# Side-chain recognition in a minibinder designed against a phage portal protein

The target was a phage portal protein, possibly a single domain of it. All structures and binding outcomes described here were computed by a predictive model, not measured.

Target sequence: MGYLYDEGVFSAPETALTAAEIEARKVALVQSFMDAAARSLRYDSIANAITYADEPAVPKFQSEGQAFRAWRSLVWARCYEILADVEAGERDVPSDGELIDQLPRLQLPGSGAGN

Starting design: DVIEDFVDYVVEKVSEEDFENGEISKESMKEILYDSFSYFEDNGYTIEDVYVESDNYYYPSAIARNEDDRYAIFLSPEGSLFLYNPYTGELYVQ

Backbone model:
Amino acid sequence: MGYLYDEGVFSAPETALTAAEIEARKVALVQSFMDAAARSLRYDSIANAITYADEPAVPKFQSEGQAFRAWRSLVWARCYEILADVEAGERDVPSDGELIDQLPRLQLPGSGAGN
Amino acid sequence: DVIEDFVDYVVEKVSEEDFENGEISKESMKEILYDSFSYFEDNGYTIEDVYVESDNYYYPSAIARNEDDRYAIFLSPEGSLFLYNPYTGELYVQ
């Protein structure tokens, strides 16, 4: 009739992440990615780069600030779409690589893509 | 070529790490990134803006640049490596 089975006290690992913690880490990842892009052009952060967007004193800084500002908006819009799909059960939580790979690319004025 | 060698090194070192809850430690990420810079420096790049300290939400990163190109480089806690060239828009992900 019955068969012997292992009994054990099951407890969650102490380091197991909640859904909220996973989301926060993905948000931090995306923020770090955008900041790294801004630092590659010698801005302190993407927020710093954006402060030039409405400042005409140095047209190159203004153009780059406008590009970063638009890019940040597109990136977060895509992230919200991904989050909505995960919450609806339509896809799994992406890995770090999968998440970054599907984000819009920065379009700099006069960059390789434009010149 | 330089990208391929750099990526191969980092991927190998990440594979040797102990993962806790799917992540490697910030200390390991920092060490792997620092040890990898010679692949760029030996090929005419300068490593700049190394950012390895984080209070809460930044990951180890650096800029590799030469006269023509720049790569924003960072390593995520899951062990993914990213190189982004803002000039071309190319993204390398491993």

The 94-residue binder laid its β-sheet across two helical stretches of the target, R25–L41 and D96–D101. Binder F74, F82, Y84 and L91 covered a nonpolar surface that included target L29, F33 and I100. At the edges, binder E23, E48 and E78 formed salt bridges with target R25, R42 and K26, respectively.

Each variant was made from the best design so far, called the template. Below, residues belong to the binder unless identified as the target's.

1. Against the starting design, the Y57L/A72V variant won on predicted affinity. Loop residue Y57 had rested on target A28, whereas leucine kept no steady contact. On strand 3, valine lay against target A36 as alanine had, and its branched side chain may have filled the space over that small residue better. Neither substitution was tested alone, and both entered the template.

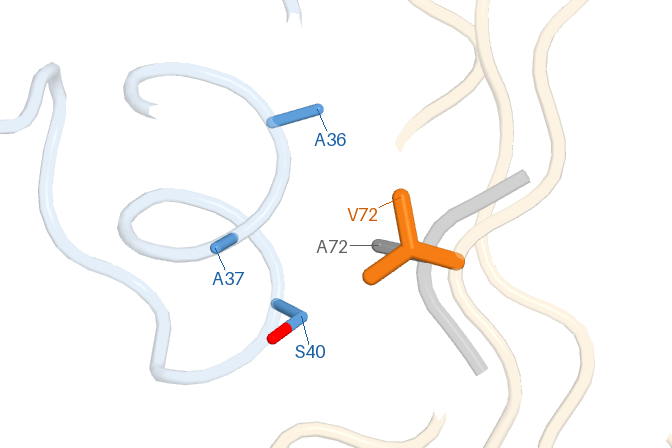
A72V beside target A36, A37 and S40, with the old side chain in gray, the new one in orange and target residues in blue. In every panel, a dashed line is a polar contact in that particular model; only those that persist from model to model count as bonds in the text.

2. Variant Y59F/Y84I was predicted to lower affinity and was set aside. In its loop, F59 preserved the tyrosine's packing on target A28, L29 and S32. On strand 4, I84 still met target F33 but could not replace the hydrogen bond from Y84 to the backbone of target L106. E78 also lost a backbone hydrogen bond to target D96. These polar losses may have contributed.

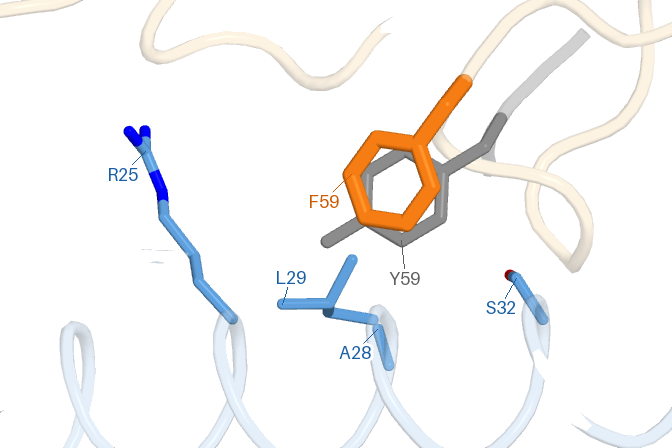
Y59F with target R25, A28, L29 and S32.

3. The R70L/F82Y variant looked, in the model, like neither a better nor a worse binder than the template, which was retained. On strand 3, leucine exchanged the arginine's hydrogen bond to the backbone of target S40 for packing against that residue. On strand 4, Y82 stayed on target G97 and I100 and added hydrogen bonds to the backbone of target D96 and G97, with no net benefit for the pair.

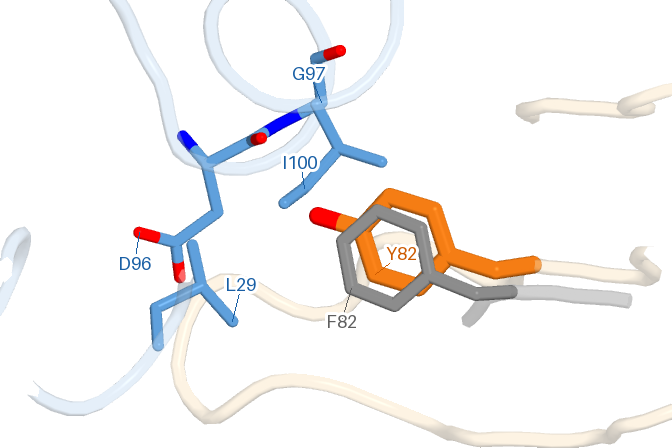
F82Y with target L29, D96, G97 and I100.

4. With R70E and L91F in place, the binder was predicted to underperform the template, and both were dropped. Glutamate hydrogen-bonded to target S40, whose backbone the arginine had engaged. On strand 5, F91 added target F33 to the leucine's contacts with target I100 and R105, but nearby G89 lost its backbone hydrogen bond to target R105. The larger ring may have displaced this edge of the sheet.

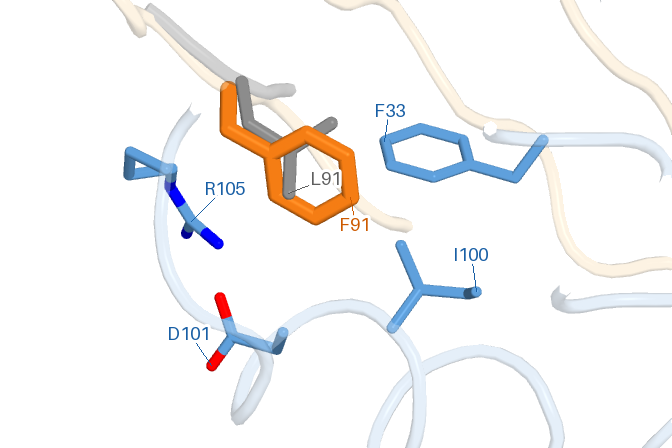
L91F with target F33, I100, D101 and R105.

5. Carrying S76A and S80D, the binder was expected to be no different from the template, which stayed. On strand 3, alanine remained against target D96 but gave up the serine's hydrogen bond. On strand 4, S80 had only grazed target D96 and G97, whereas aspartate packed against the glycine and hydrogen-bonded to its backbone. Loss and gain may have cancelled.

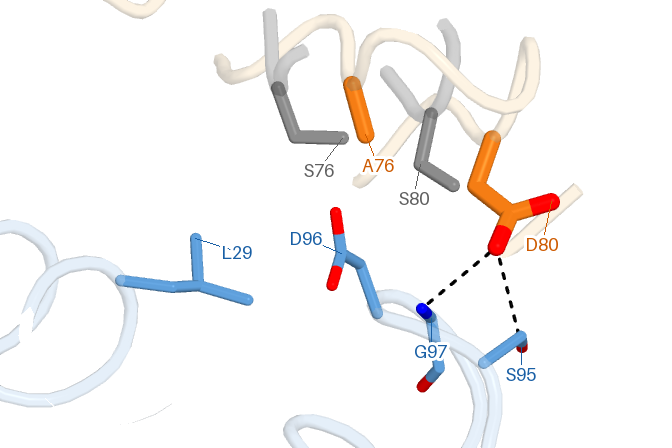
S76A and S80D with target L29, S95, D96 and G97.

6. Against the template, the Y84R/G89E variant lost heavily on predicted affinity and was discarded. R84 still touched target F33 but lacked the hydrogen bond to target L106. On strand 5, E89 bonded to that residue's backbone and packed on target R105 and L106, replacing the glycine's backbone bond to target R105. P86 also left target L41. Placing charged side chains beside a largely nonpolar patch was plausibly costly.

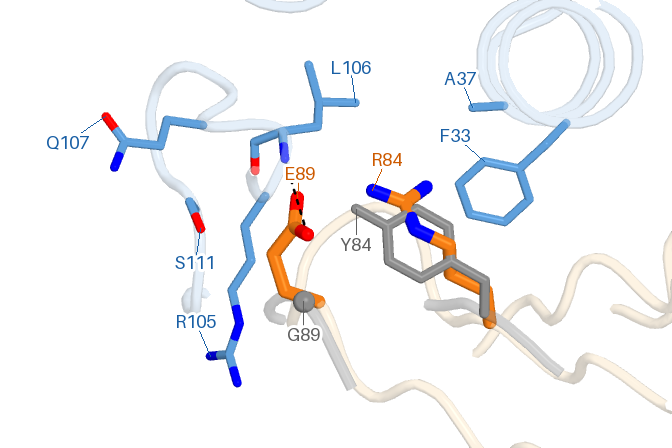
Y84R and G89E with target F33, A37, R105 and L106.

7. Variant D49F/P86N, with both substitutions in loops, was computed to weaken binding and was not kept. D49 had formed a salt bridge with target R39, while phenylalanine found no steady partner. N86 traded the proline's packing on target L41 for hydrogen bonds to target S40 and the backbone of target A37. Y87 also lost target L41 and L108. The new polar contacts apparently did not repay the lost ion pair and nonpolar cover.

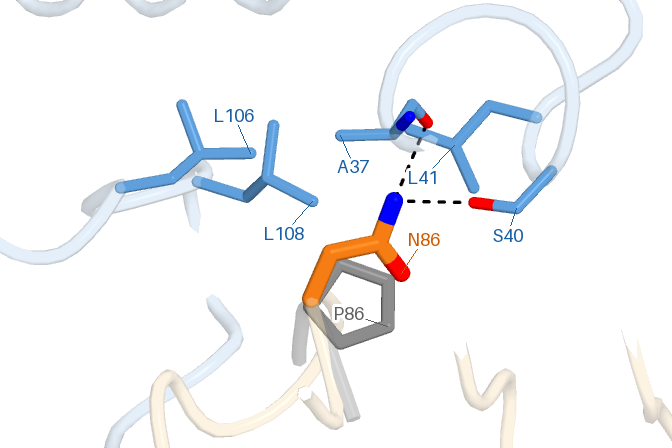
P86N with target A37, S40, L41, L106 and L108.

8. The R70L/S80D variant looked like a better binder than the template in the prediction, and replaced it. L70 again packed on target S40, and D80 again bonded to the backbone of target G97, despite the like charge of nearby target D96. L57 gained contact with target S32. Each substitution had earlier tied alongside another partner, so either they helped jointly or those partners had masked a benefit.

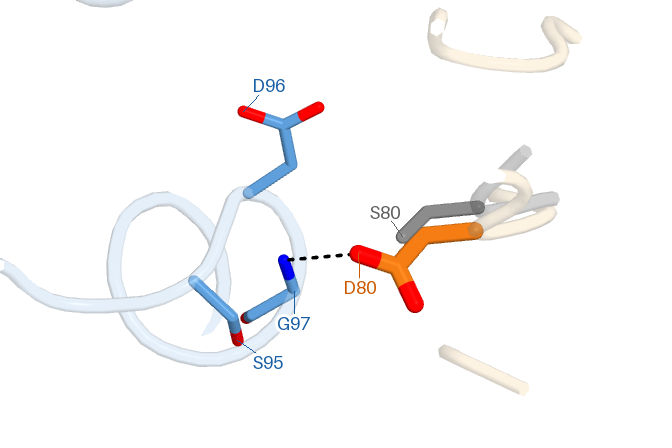
S80D with target S95, D96 and G97.

9. With L57Y and E78I, the binder appeared to match the template in modelled affinity, and neither was adopted. The restored tyrosine lost the leucine's contacts with target S32 and D35. Loop residue I78 stayed against target S95 and D96 but gave up the salt bridge to target K26 and the hydrogen bonds to target D96. Relief of charge repulsion, and a new bond from D80 to the backbone of target D96, may have compensated.

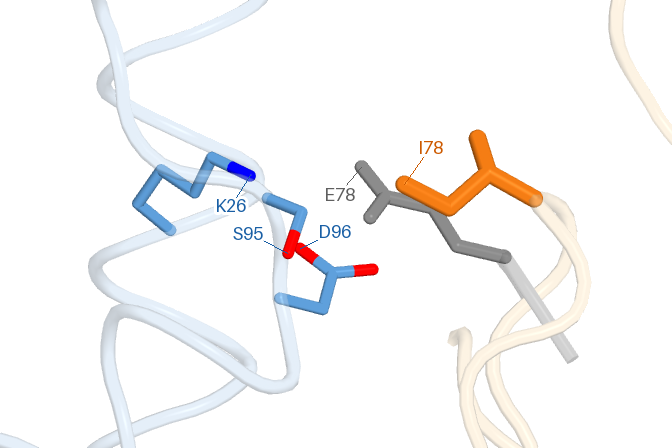
E78I with target K26, S95 and D96.

10. Carrying N56K and L57Q, the binder was predicted to be about as strong as the template, which stood. K56 lost the asparagine's backbone hydrogen bond to target S32, while Q57 made such a bond in place of the leucine's packing. Y58 gained a hydrogen bond to target D35. This loop seemed able to redistribute its contacts at little cost.

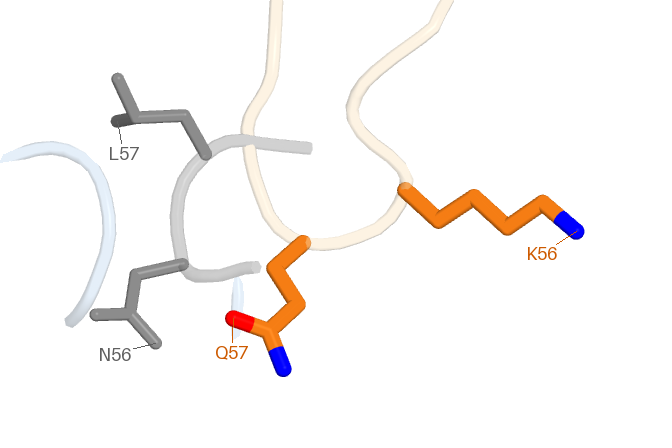
N56K and L57Q, with the old binder laid onto the new pose and no target residue close enough to draw.

11. Against the template, the Y59W/F82W variant lost on computed affinity and was set aside. W59 kept target A28 and L29 but not the tyrosine's hydrogen bond to the backbone of target R25. W82 added target L29 and D96 to the phenylalanine's contacts with target G97 and I100, and L57 left target S32. Bulky indole rings converging on target L29 may have crowded the interface.

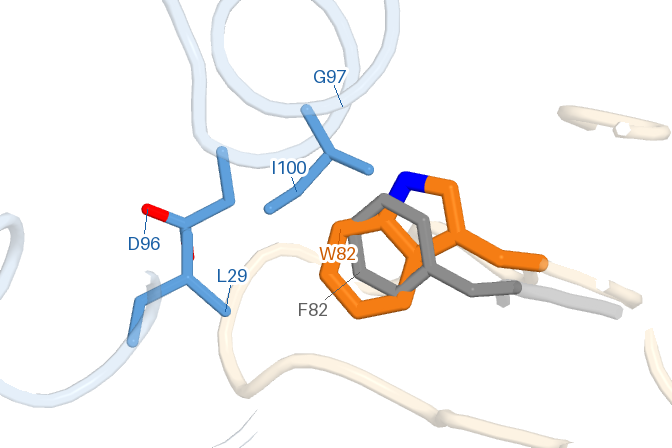
F82W with target L29, D96, G97 and I100.

12. Variant F82L/Y84N was predicted to preserve affinity, leaving the template unchanged. L82 kept target I100 but lost target G97, and N84 touched target F33 without bonding to target L106. Elsewhere, D49 gained target R39, P86 gained target A37, and L57 lost target S32. Neither aromatic ring was therefore indispensable here, and loss of the bond to target L106 seems insufficient to explain variants 2 and 6.

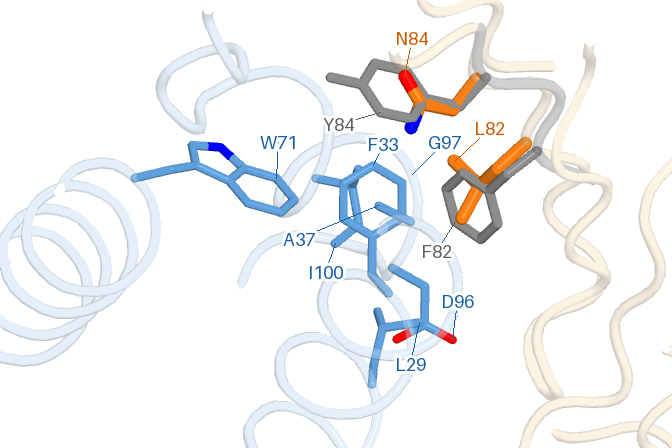
F82L and Y84N with target L29, F33, A37, G97 and I100.

13. The I63E/P86A variant looked like a far worse binder than the template in the model and was discarded. On strand 2, I63 had lain across target R39 and S40; glutamate kept only the serine and formed no salt bridge with the arginine. A86 lost target L41 and merely brushed target S40 and L108, while Y87 came away from both target leucines. Losing nonpolar packing at both positions probably loosened this end of the interface.

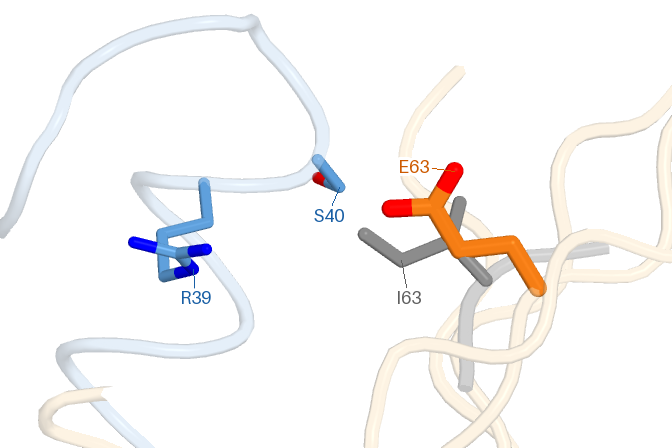
I63E with target R39 and S40.

14. With P86L and Y87F, the binder was expected to match the template, which was kept. F87 left target L41 and L108 and only skimmed target G112 and A113. L86 moved from the proline's partner, target L41, onto target A37, L106 and L108, and Y84 gained target R105. Unlike asparagine or alanine, leucine at 86 seemed able to supply replacement nonpolar packing.

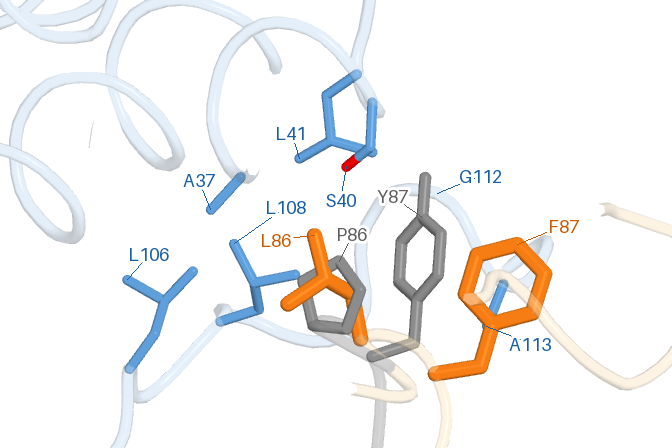
P86L and Y87F with target A37, L41, L106, L108, G112 and A113.

15. Carrying D1S and Y9E, the binder was predicted to be stronger than the template, and both were carried forward. Neither the N-terminal residue nor position 9 in helix 1 made steady contact with the target, before or after. Y59 gained a backbone hydrogen bond to target S32 as L57 lost its contact there. These small shifts did not clearly explain the improvement.

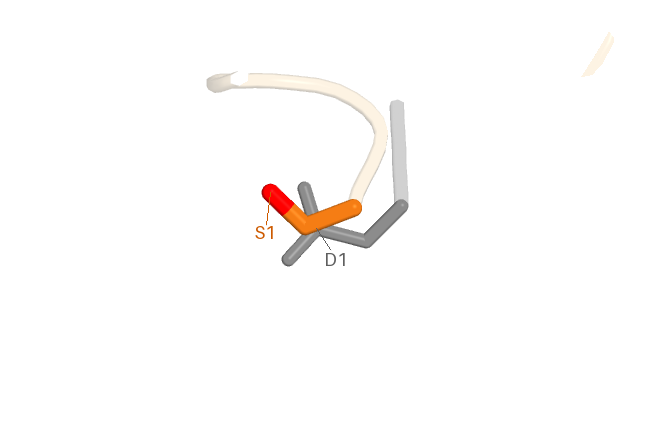
D1S, with no target residue close enough to draw.

16. Against the template, the Y58K/E78L variant lost on predicted affinity and was dropped. Loop residue Y58 had packed on target Q31 and S32, whereas lysine scarcely reached the serine. L78 lost the salt bridge, hydrogen bonds and most of the glutamate's packing. F74 left target L29, P86 left target L41, and L91 replaced V93 against target D101. Since isoleucine at 78 had been tolerated, lost packing seemed a likelier cause than lost charge.

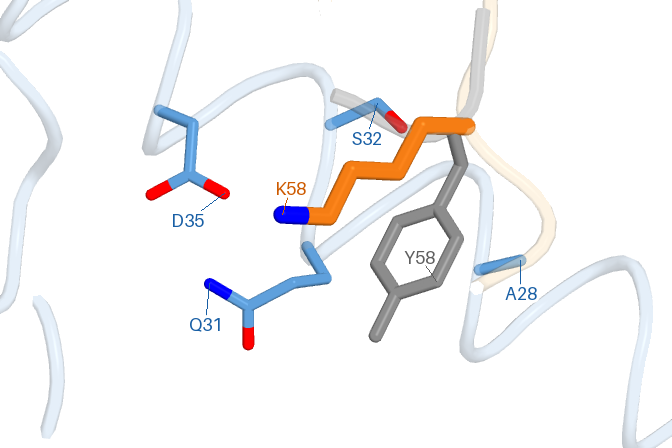
Y58K with target A28, Q31, S32 and D35.

17. Variant N21D/F82Y was computed to lower affinity sharply and was not kept. Loop residue D21 touched target T15 as asparagine had, and Y82 repeated the hydrogen bonds of variant 3. Y59 lost its bond to target S32, D80 its packing on target D96, and V93 its contact with target D101. Because F82Y had earlier been part of a tie, the cost may have come from N21D or from the tyrosine's new surroundings, which now included D80.

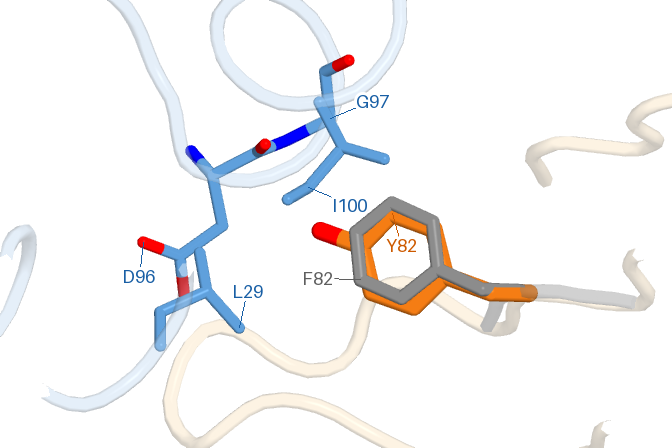
F82Y with target L29, D96, G97 and I100.

18. The E23A/F74M variant looked neither better nor worse than the template in predicted binding, and was not adopted. Loop residue A23 gave up the salt bridge to target R25, but N21 and Y59 gained hydrogen bonds to that residue, Y59 relinquishing its bond to target S32. On strand 3, flexible M74 kept target F33 and exchanged target L29 for S32, while L91 gained target F33. Neighbouring residues apparently absorbed the changes.

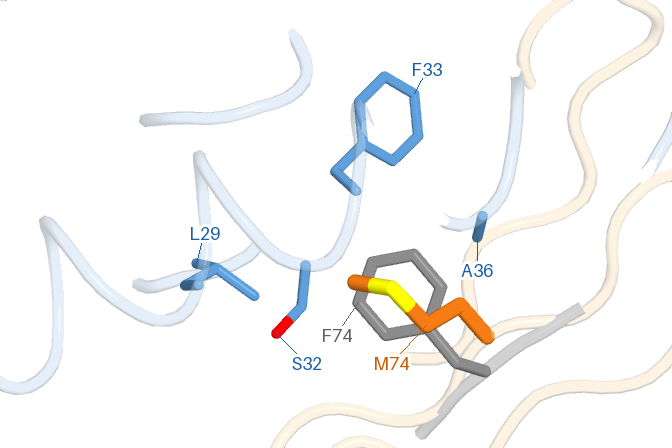
F74M with target L29, S32, F33 and A36.

19. With R65K and L70R, the binder was predicted to underperform the template, which remained. On strand 2, R65 had hydrogen-bonded to the backbone of target S40, whereas lysine made no steady contact. The restored R70 took over that bond, but E48 lost its salt bridge with target R42. The result was consistent with a preference for leucine at 70, although R65K could equally have been responsible.

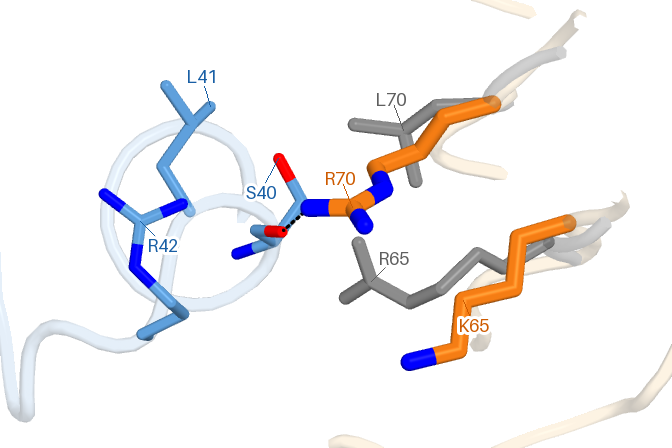
R65K and L70R with target S40, L41 and R42.

The best design overall was variant 15, which combined D1S, Y9E, Y57L, R70L, A72V and S80D. It was predicted to bind far better than the starting design, with a confidently modelled interface.

Final design: SVIEDFVDEVVEKVSEEDFENGEISKESMKEILYDSFSYFEDNGYTIEDVYVESDNLYYPSAIARNEDDLYVIFLSPEGDLFLYNPYTGELYVQ

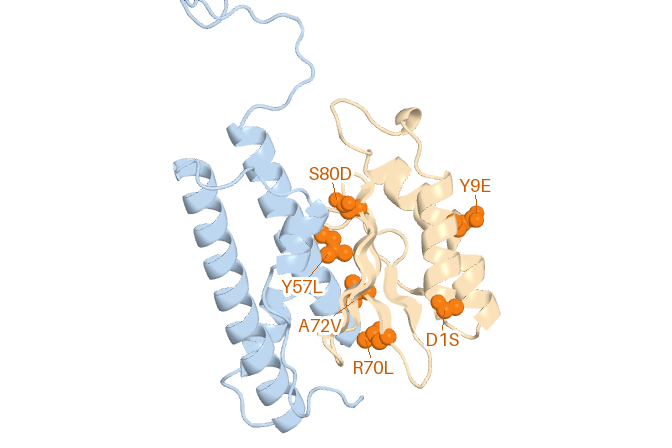
The final complex, with the target in pale blue, the binder in pale orange and side chains that differ from the start as orange spheres.

Because substitutions came in pairs, the preferences of single positions remain inferences. The predictions favor a nonpolar sheet face of moderate bulk: valine at 72 over target A36, isoleucine at 63 and leucine at 70 by target S40, and F74, F82, Y84 and L91 across target L29, F33 and I100. Some smaller or more flexible replacements were tolerated in this core. The loops appear to need broad contact, with Y58 and Y59 on target A28–S32, and proline or leucine at 86 helping to cover the leucines around target L41 and L108.

At the rim, the predictions favor side chains that reach exposed target backbone, notably D80 at target G97 and R65 at target S40. The salt bridges from E23 and E78 appeared replaceable, while that from E48 to target R42 was never tested directly. The modelled outcomes argue against larger rings at 59, 82 and 91, new charges at 58, 63, 84 and 89, and small or polar residues at 86. Added contacts alone were no assurance of stronger predicted binding, particularly when neighbouring residues lost theirs.